# Designing a nanobody against a Kocuria XRE family regulator

The starting design is a 121-residue nanobody that sits against a mostly helical patch of an XRE family transcriptional regulator from Kocuria. All structures and binding outcomes here are predictions drawn from computer models, not measurements.

Target: MQYLRSVLPHGTISVMTTHKQLALSIRSRMALRDMTQAGLADAIGMGRSALSARMGGSREFTFSELQAIAAALGVSLRDLLPATEEEQR

Starting nanobody: QVQLVESGGGLVQAGGSLRLSCAASGYTSSLEFVGWFRQAPGKEREGVAAMYVATGYPLYADSVKGRFTISRDKGKNTVYLQMDSLKPEDTATYYCAAIEEDDPGFSFGHWGQGTQVTVSS

In silico complex, binder last:
């Protein structure tokens, strides 16, 4: 499980959820919109195999890719990202 | 072949409640997602709620958040949609749909025949 941690103003350690949790967030929102993986790839201008590699974990998403995915799914990037350890406290 | 059967629809007054059921059978692998969709006459079908089956994690359309709850029976292949504080705008045919695990297209390939929900003012 991968976390991004936050620390007050001198540096931040934010707990980031695992790649699996991010992929699940994306897949869940795709399911709600009845959007296929091919449809998401087309919407964000990414090749289908490139998106599959990111969803499967062999490649990481860039920030700009996540922004595009959030836009295609009609949510904010904040809503797309899984809860951090900070949010659970 | 996967079969999905919805039940629990009916006529209800505004402010009332209904609980829809979706019984799934016949699949050869685990289901990955179960979703509820609805379609009113003359409108496009829209997603209402979805559940990741392995964990039960739910997601809702903004229009129903706080009023509808998707859940499941751990001992059965049955998924429910509890609908509270119903409004006339919720009137629609409600469909259950599923995605099988390992579906490379990640598509809802299995749909029920629908159950009618009518909310009168």

Numbering runs sequentially along each chain, not by an antibody scheme. In CDR1, Glu32 forms a salt bridge with the target's Arg27, and Phe33 lies across the same helix. Tyr52 and Leu59 of CDR2 cover the target's Leu24, Ser28, Arg29 and Leu32. In CDR3, Phe106 and Phe108 flank the target's Ala31, while Gly105 makes a backbone hydrogen bond with its Gln37. Framework Phe37 meets the target's Asp34.

1. F33L+F106G replaces two rings that rest on the target's Arg27 and Ala31, with Phe33 also touching Ser28 and Phe106 touching Met30. Does this damage predicted binding? It does; binding suffers, and the model finds no dependable placement. Leucine is smaller and glycine has no side chain, so lost cover over the helix is a likely cause.

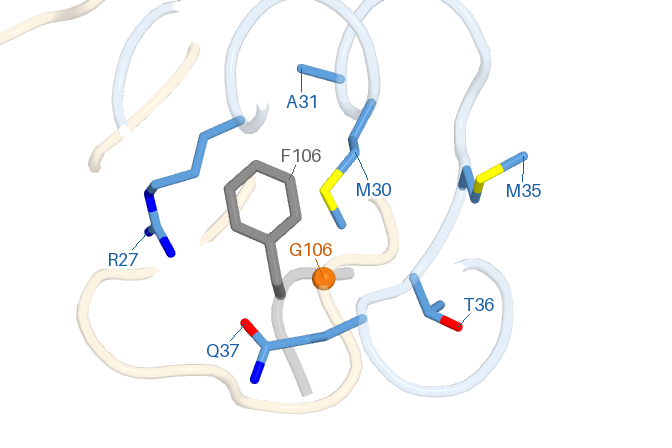
F106G overlaid on the earlier pose near target Arg27, Met30 and Ala31, with the old side chain gray, the new residue orange and the target blue. Throughout, dashed lines are the polar contacts of just the one model drawn; the text goes by what most predictions agree on, which may be fewer bonds.

2. F33E+F108K changes the rings on the target's Arg27, Ser28 and Ala31 (Phe33) and its Ala31 and Asp34 (Phe108). Has predicted binding improved over the starting design? No, it has declined sharply, leaving the docking uncertain. Although the new charges complement Arg27 and Asp34, they probably cannot replace flat, nonpolar surfaces around Ala31.

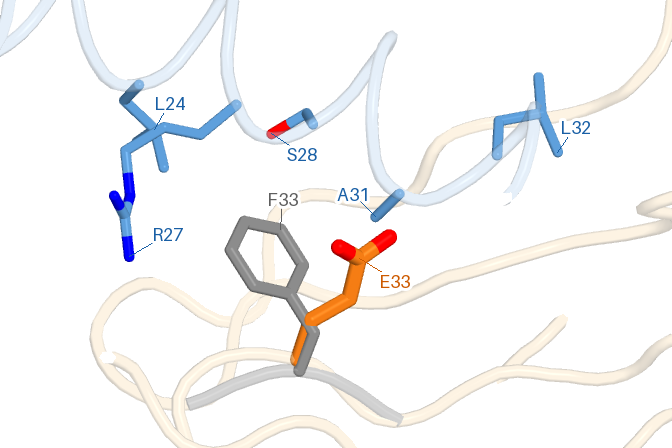
F33E overlaid on the earlier pose beside target Arg27, Ser28 and Ala31.

3. A50E+F106W alters CDR2's Ala50, which grazes the target's Ser28, Ala31 and Leu32, and the ring on its Arg27, Met30 and Ala31. Does this weaken the modelled interaction? Yes, it does, and no reliable complex emerges. Glutamate may be poorly suited to a tight, largely nonpolar spot, though the pair cannot show what tryptophan does alone.

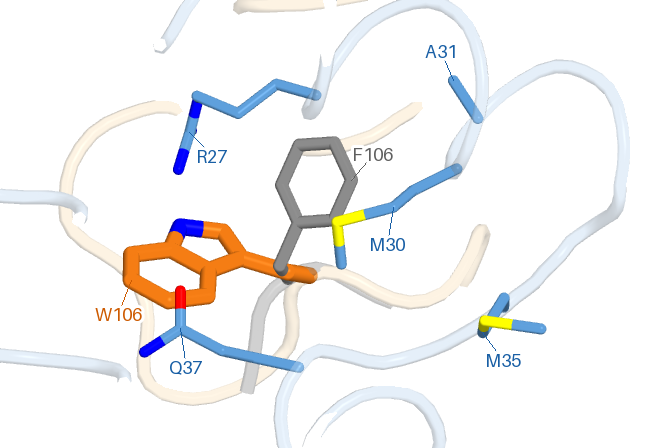
F106W overlaid on the earlier pose near target Arg27, Met30 and Ala31.

4. E32Q+S107D changes the salt-bridge partner of the target's Arg27 and a CDR3 serine that brushes its Thr36. Is this a predicted improvement or a regression? A large regression, with no trustworthy binding arrangement. Glutamine keeps roughly glutamate's shape but lacks the charge that attracts arginine. That may explain the drop, although the added aspartate could contribute.

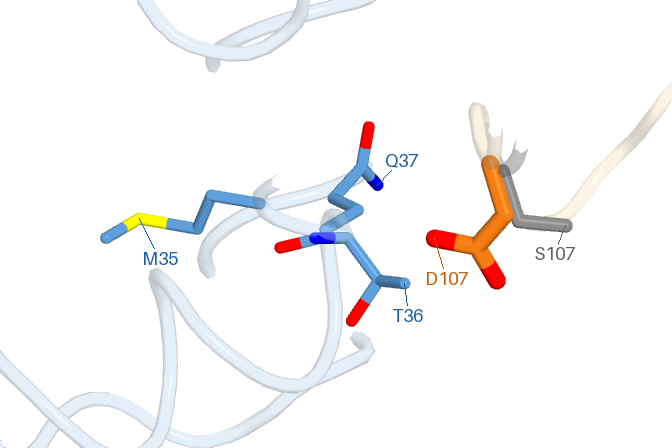
S107D overlaid on the earlier pose near target Met35, Thr36 and Gln37.

5. Y52H+F106K replaces the tyrosine on the target's Leu24 and the phenylalanine on its Arg27, Met30 and Ala31. True or false: this makes a weaker predicted binder? False, it becomes a much stronger one and is now the best design so far. His52 keeps the Leu24 contact, and Lys106 lies along Arg27, with a hydrogen bond involving the backbone. The nanobody's Phe37 and Tyr57 gain contact with target Leu32 and Ser28 respectively, and Phe108 gains a backbone hydrogen bond to Asp34. The gain may therefore reflect a resettling of the whole interface.

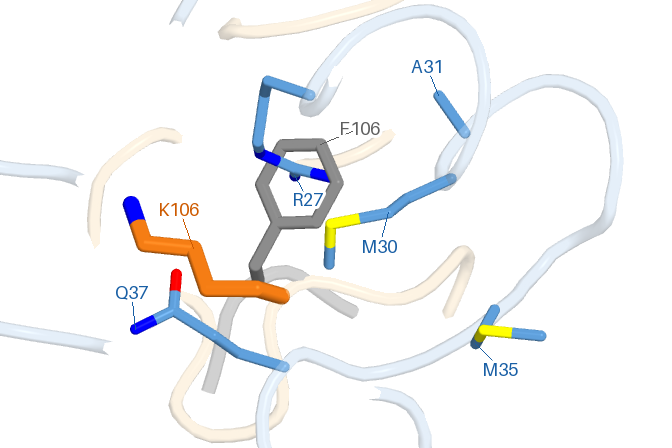
F106K beside target Arg27, Met30 and Ala31.

6. T55Y+K106I changes CDR2's Thr55, which skims the target's Leu24, and the lysine along its Arg27. What is the expected change in affinity? A decrease. Tyr55 reaches target Met16 and Leu24, and Ile106 touches Arg27 and Gln37, but the hydrogen bond to Arg27 disappears. Framework Phe37 also leaves target Leu32, and Arg45 loses a salt bridge with target Asp34. These losses seem to outweigh the added packing.

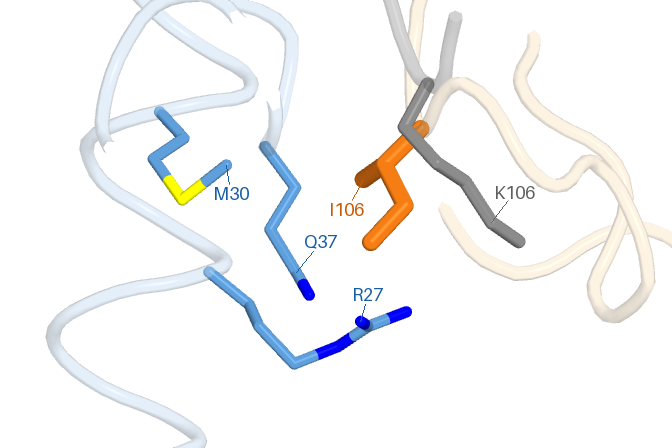
K106I near target Arg27, Met30 and Gln37.

7. A50P+F108Y alters the alanine now against the target's Leu32 and the ring on its Ala31 and Asp34. Does this harm predicted binding? It doesn't; binding improves, and both changes are carried forward. Pro50 touches target Ala31 as well as Leu32. Tyr108 keeps the ring's packing and hydrogen-bonds to Ala31's backbone, in place of the earlier bond to Asp34. These modest additions probably make a closer fit, even though the nanobody's Phe37 loses Leu32.

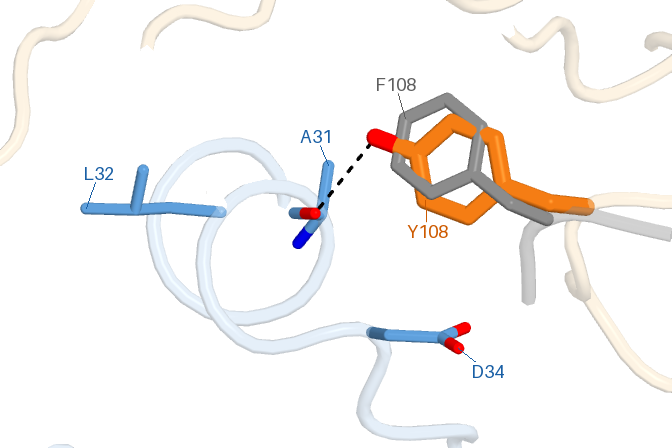
F108Y beside target Ala31, Leu32 and Asp34.

8. E32P+L59W replaces the glutamate paired with the target's Arg27 and the leucine on its Ser28, Arg29 and Leu32. Is predicted binding stronger than in the best design so far? No, it is far weaker, and the nanobody has no convincing placement. Proline cannot form the salt bridge and may distort CDR1, while tryptophan may be too bulky for leucine's place.

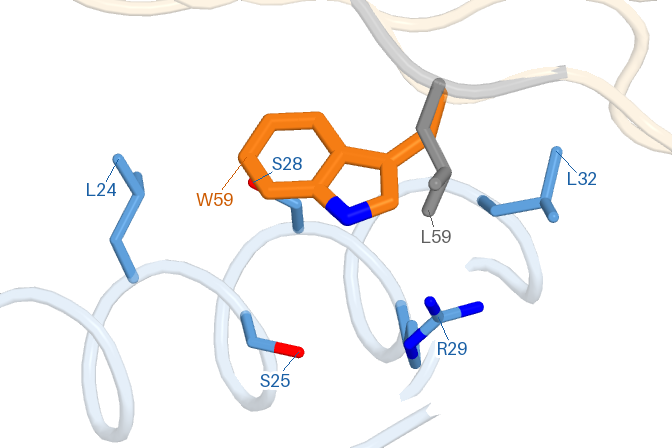
L59W overlaid on the earlier pose near target Ser28, Arg29 and Leu32.

9. P58A+P104D replaces prolines in CDR2 and CDR3, neither in lasting contact with the target. Does this weaken the modelled interaction? No, it is essentially unaffected, and the mutant is not kept. The new residues also stay clear of the target, which probably explains the tolerance, although the nanobody's Leu59 slips off target Leu32.

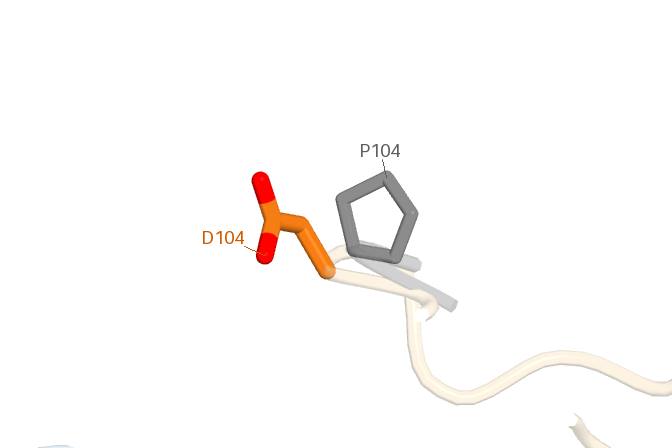
P104D, with no target residue near enough to be drawn.

10. P50G+Y57G changes the proline on the target's Ala31 and Leu32 and the CDR2 tyrosine on its Leu24 and Ser28. Is this mutant predicted to be a step forward or back? A large step back. Gly50 only grazes Leu32, Gly57 makes no steady contact, and Lys106 stops packing on target Arg27. The glycines likely leave gaps and loosen CDR2.

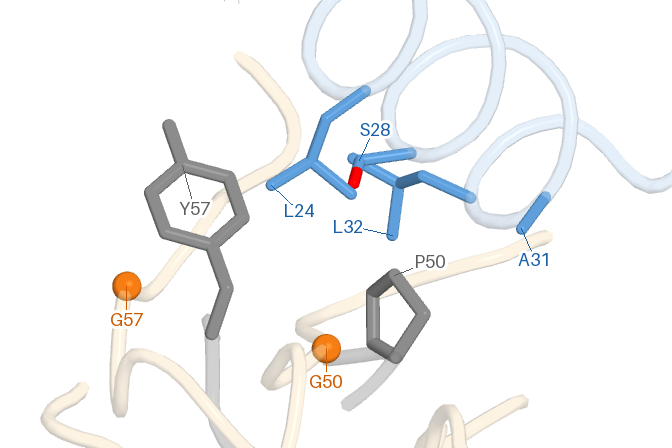
P50G+Y57G near target Leu24, Ser28, Ala31 and Leu32.

11. E32W+F33Y alters the salt-bridge partner of the target's Arg27 and the ring on its Arg27, Ser28 and Ala31. True or false: predicted binding becomes weaker? True, it weakens. Tyr33 keeps the packing and adds hydrogen bonding to Ser28, but Trp32 touches Arg27 without pairing with its charge, and Lys106 no longer packs there. The new hydrogen bonding apparently cannot make up for these losses.

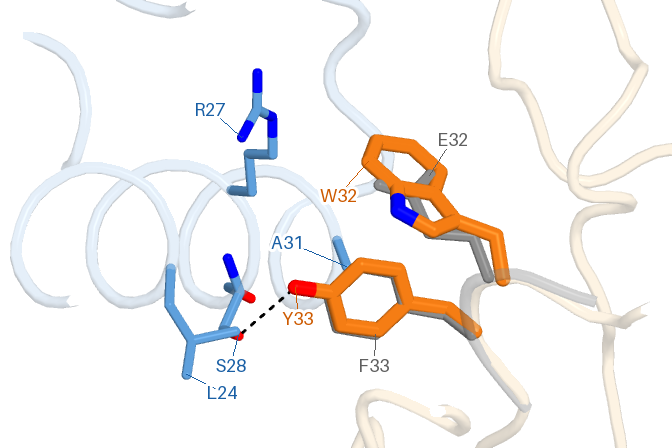
E32W+F33Y beside target Leu24, Arg27, Ser28 and Ala31.

12. P50W+L59M changes the proline on the target's Ala31 and Leu32 and the leucine along its Ser28 and Arg29. How is affinity expected to change? It falls steeply, and the model cannot settle on a complex. Methionine is a fairly mild substitute for leucine, so the likelier cause is tryptophan crowding a space that suits alanine or proline.

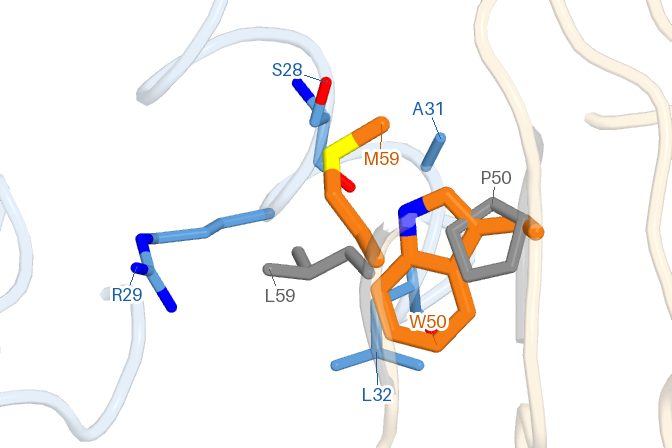
P50W+L59M overlaid on the earlier pose near target Ser28, Arg29, Ala31 and Leu32.

13. H52W+L59W replaces the histidine on the target's Leu24 and the leucine on its Ser28, Arg29 and Leu32. Does this damage predicted binding? It does, badly. Trp52 adds contact with target Arg27 and a hydrogen bond to Ser28, while Trp59 trades Leu32 for Ser25. The nanobody's Tyr57 loses target Leu24, suggesting that the large rings disturb CDR2's fit despite their new contacts.

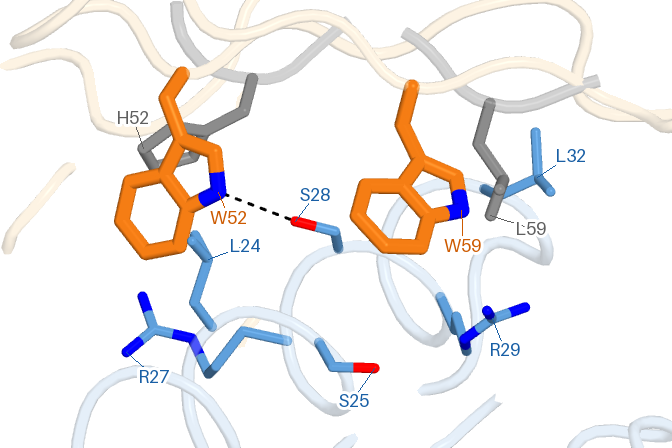
H52W+L59W along the target helix from Leu24 to Leu32.

14. F33T+G105H changes the ring on the target's Arg27, Ser28 and Ala31 and a glycine lightly touching its Thr36 and Gln37. Has predicted binding improved over the best design so far? No, it has dropped greatly, with no dependable docking. Threonine probably covers too little of the helix, and histidine may crowd the close approach that glycine allows.

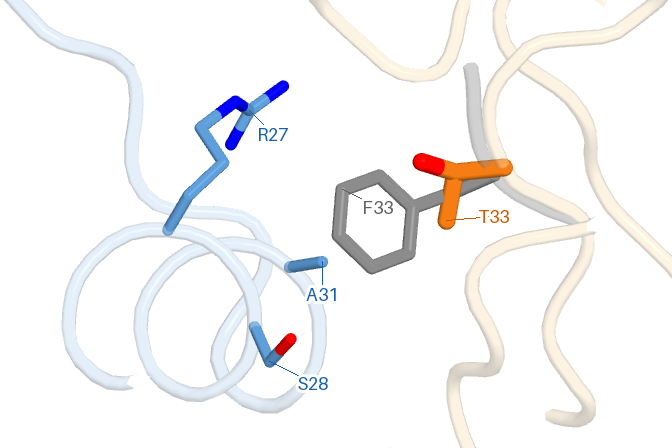
F33T overlaid on the earlier pose beside target Arg27, Ser28 and Ala31.

15. Y57H+Y108R replaces one tyrosine on the target's Leu24 and Ser28 and another that touches its Asp34 and hydrogen-bonds to Ala31. Does this weaken the modelled interaction? Yes, severely, and the placement becomes uncertain. Histidine offers Leu24 a smaller, more polar ring, while arginine may cover Ala31 poorly. Either could be responsible.

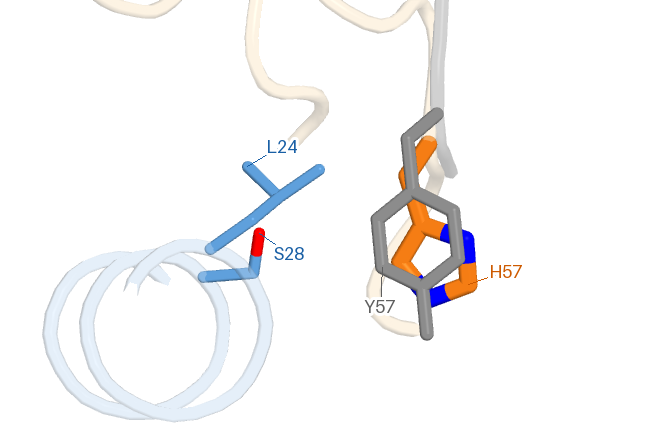
Y57H overlaid on the earlier pose near target Leu24 and Ser28.

16. E32D+Y108R changes the acid paired with the target's Arg27 and the tyrosine on its Ala31 and Asp34. Is this a predicted improvement or a regression? A large regression, without a reliable complex. Aspartate may be too short for the salt bridge, but Arg108 is shared with the previous mutant and could account for both results.

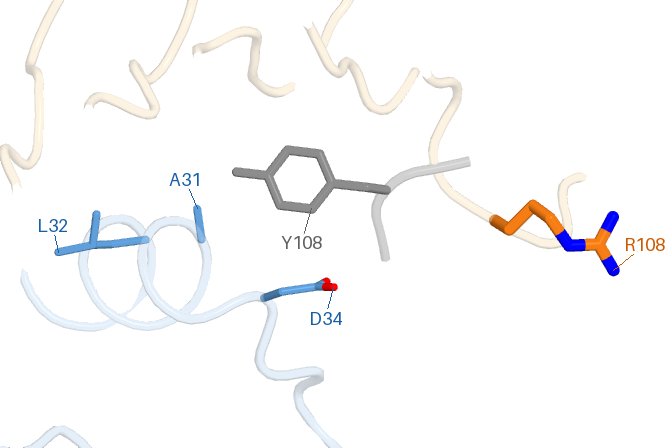
Y108R overlaid on the earlier pose beside target Ala31, Leu32 and Asp34.

17. Y57F+K106W alters the tyrosine on the target's Leu24 and Ser28 and the lysine along its Arg27. True or false: this makes a weaker predicted binder? False, it becomes stronger, and both changes are kept. Phe57 preserves its contacts without the hydroxyl. Trp106 gives up the hydrogen bond but spans target Arg27, Met30, Gln37, Leu51 and Met55. Filling this partly nonpolar patch plausibly drives the gain and casts suspicion on Glu50 in mutant 3, though neither change is isolated.

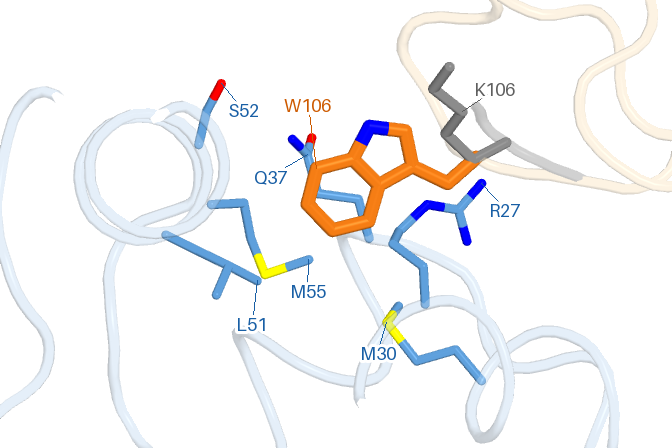
K106W among target Arg27, Met30, Gln37, Leu51 and Met55.

The best design overall is mutant 17, carrying A50P+Y52H+Y57F+F106W+F108Y relative to the start. Its interface is confidently modelled, and its predicted binding is far stronger than the starting design's.

Final nanobody: QVQLVESGGGLVQAGGSLRLSCAASGYTSSLEFVGWFRQAPGKEREGVAPMHVATGFPLYADSVKGRFTISRDKGKNTVYLQMDSLKPEDTATYYCAAIEEDDPGWSYGHWGQGTQVTVSS

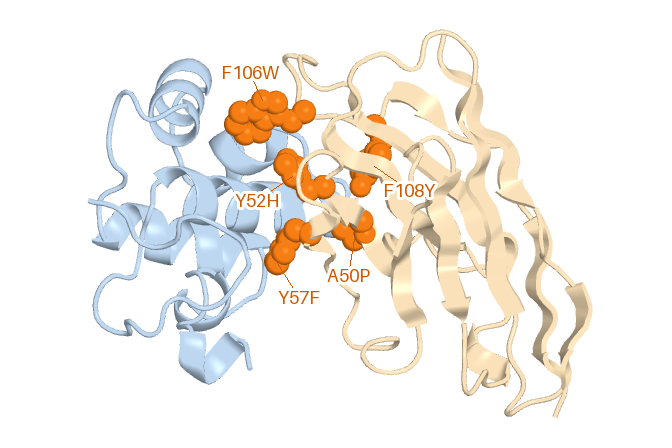
The final complex, with the target pale blue, the nanobody pale orange and the side chains that differ from the start as orange spheres.

The predictions favor a nanobody that covers the target's helix from Leu24 to Leu32 with close-fitting, largely nonpolar side chains and pairs Glu32 with target Arg27. They favor rings at nanobody positions 33, 57 and 108, with Tyr108 also bonding to the target's backbone. CDR2 does best with a compact proline at 50, histidine at 52 and leucine at 59. In CDR3, Gly105 allows backbone contact with target Gln37, and position 106 accepts lysine but appears best filled by tryptophan reaching target Leu51 and Met55.

Because the changes came in pairs, the cautions are inferences. The predictions argue against replacing Glu32, shrinking the ring at 33, putting a positive charge at 108, crowding CDR2 with tryptophans or stripping its contacts down to glycine.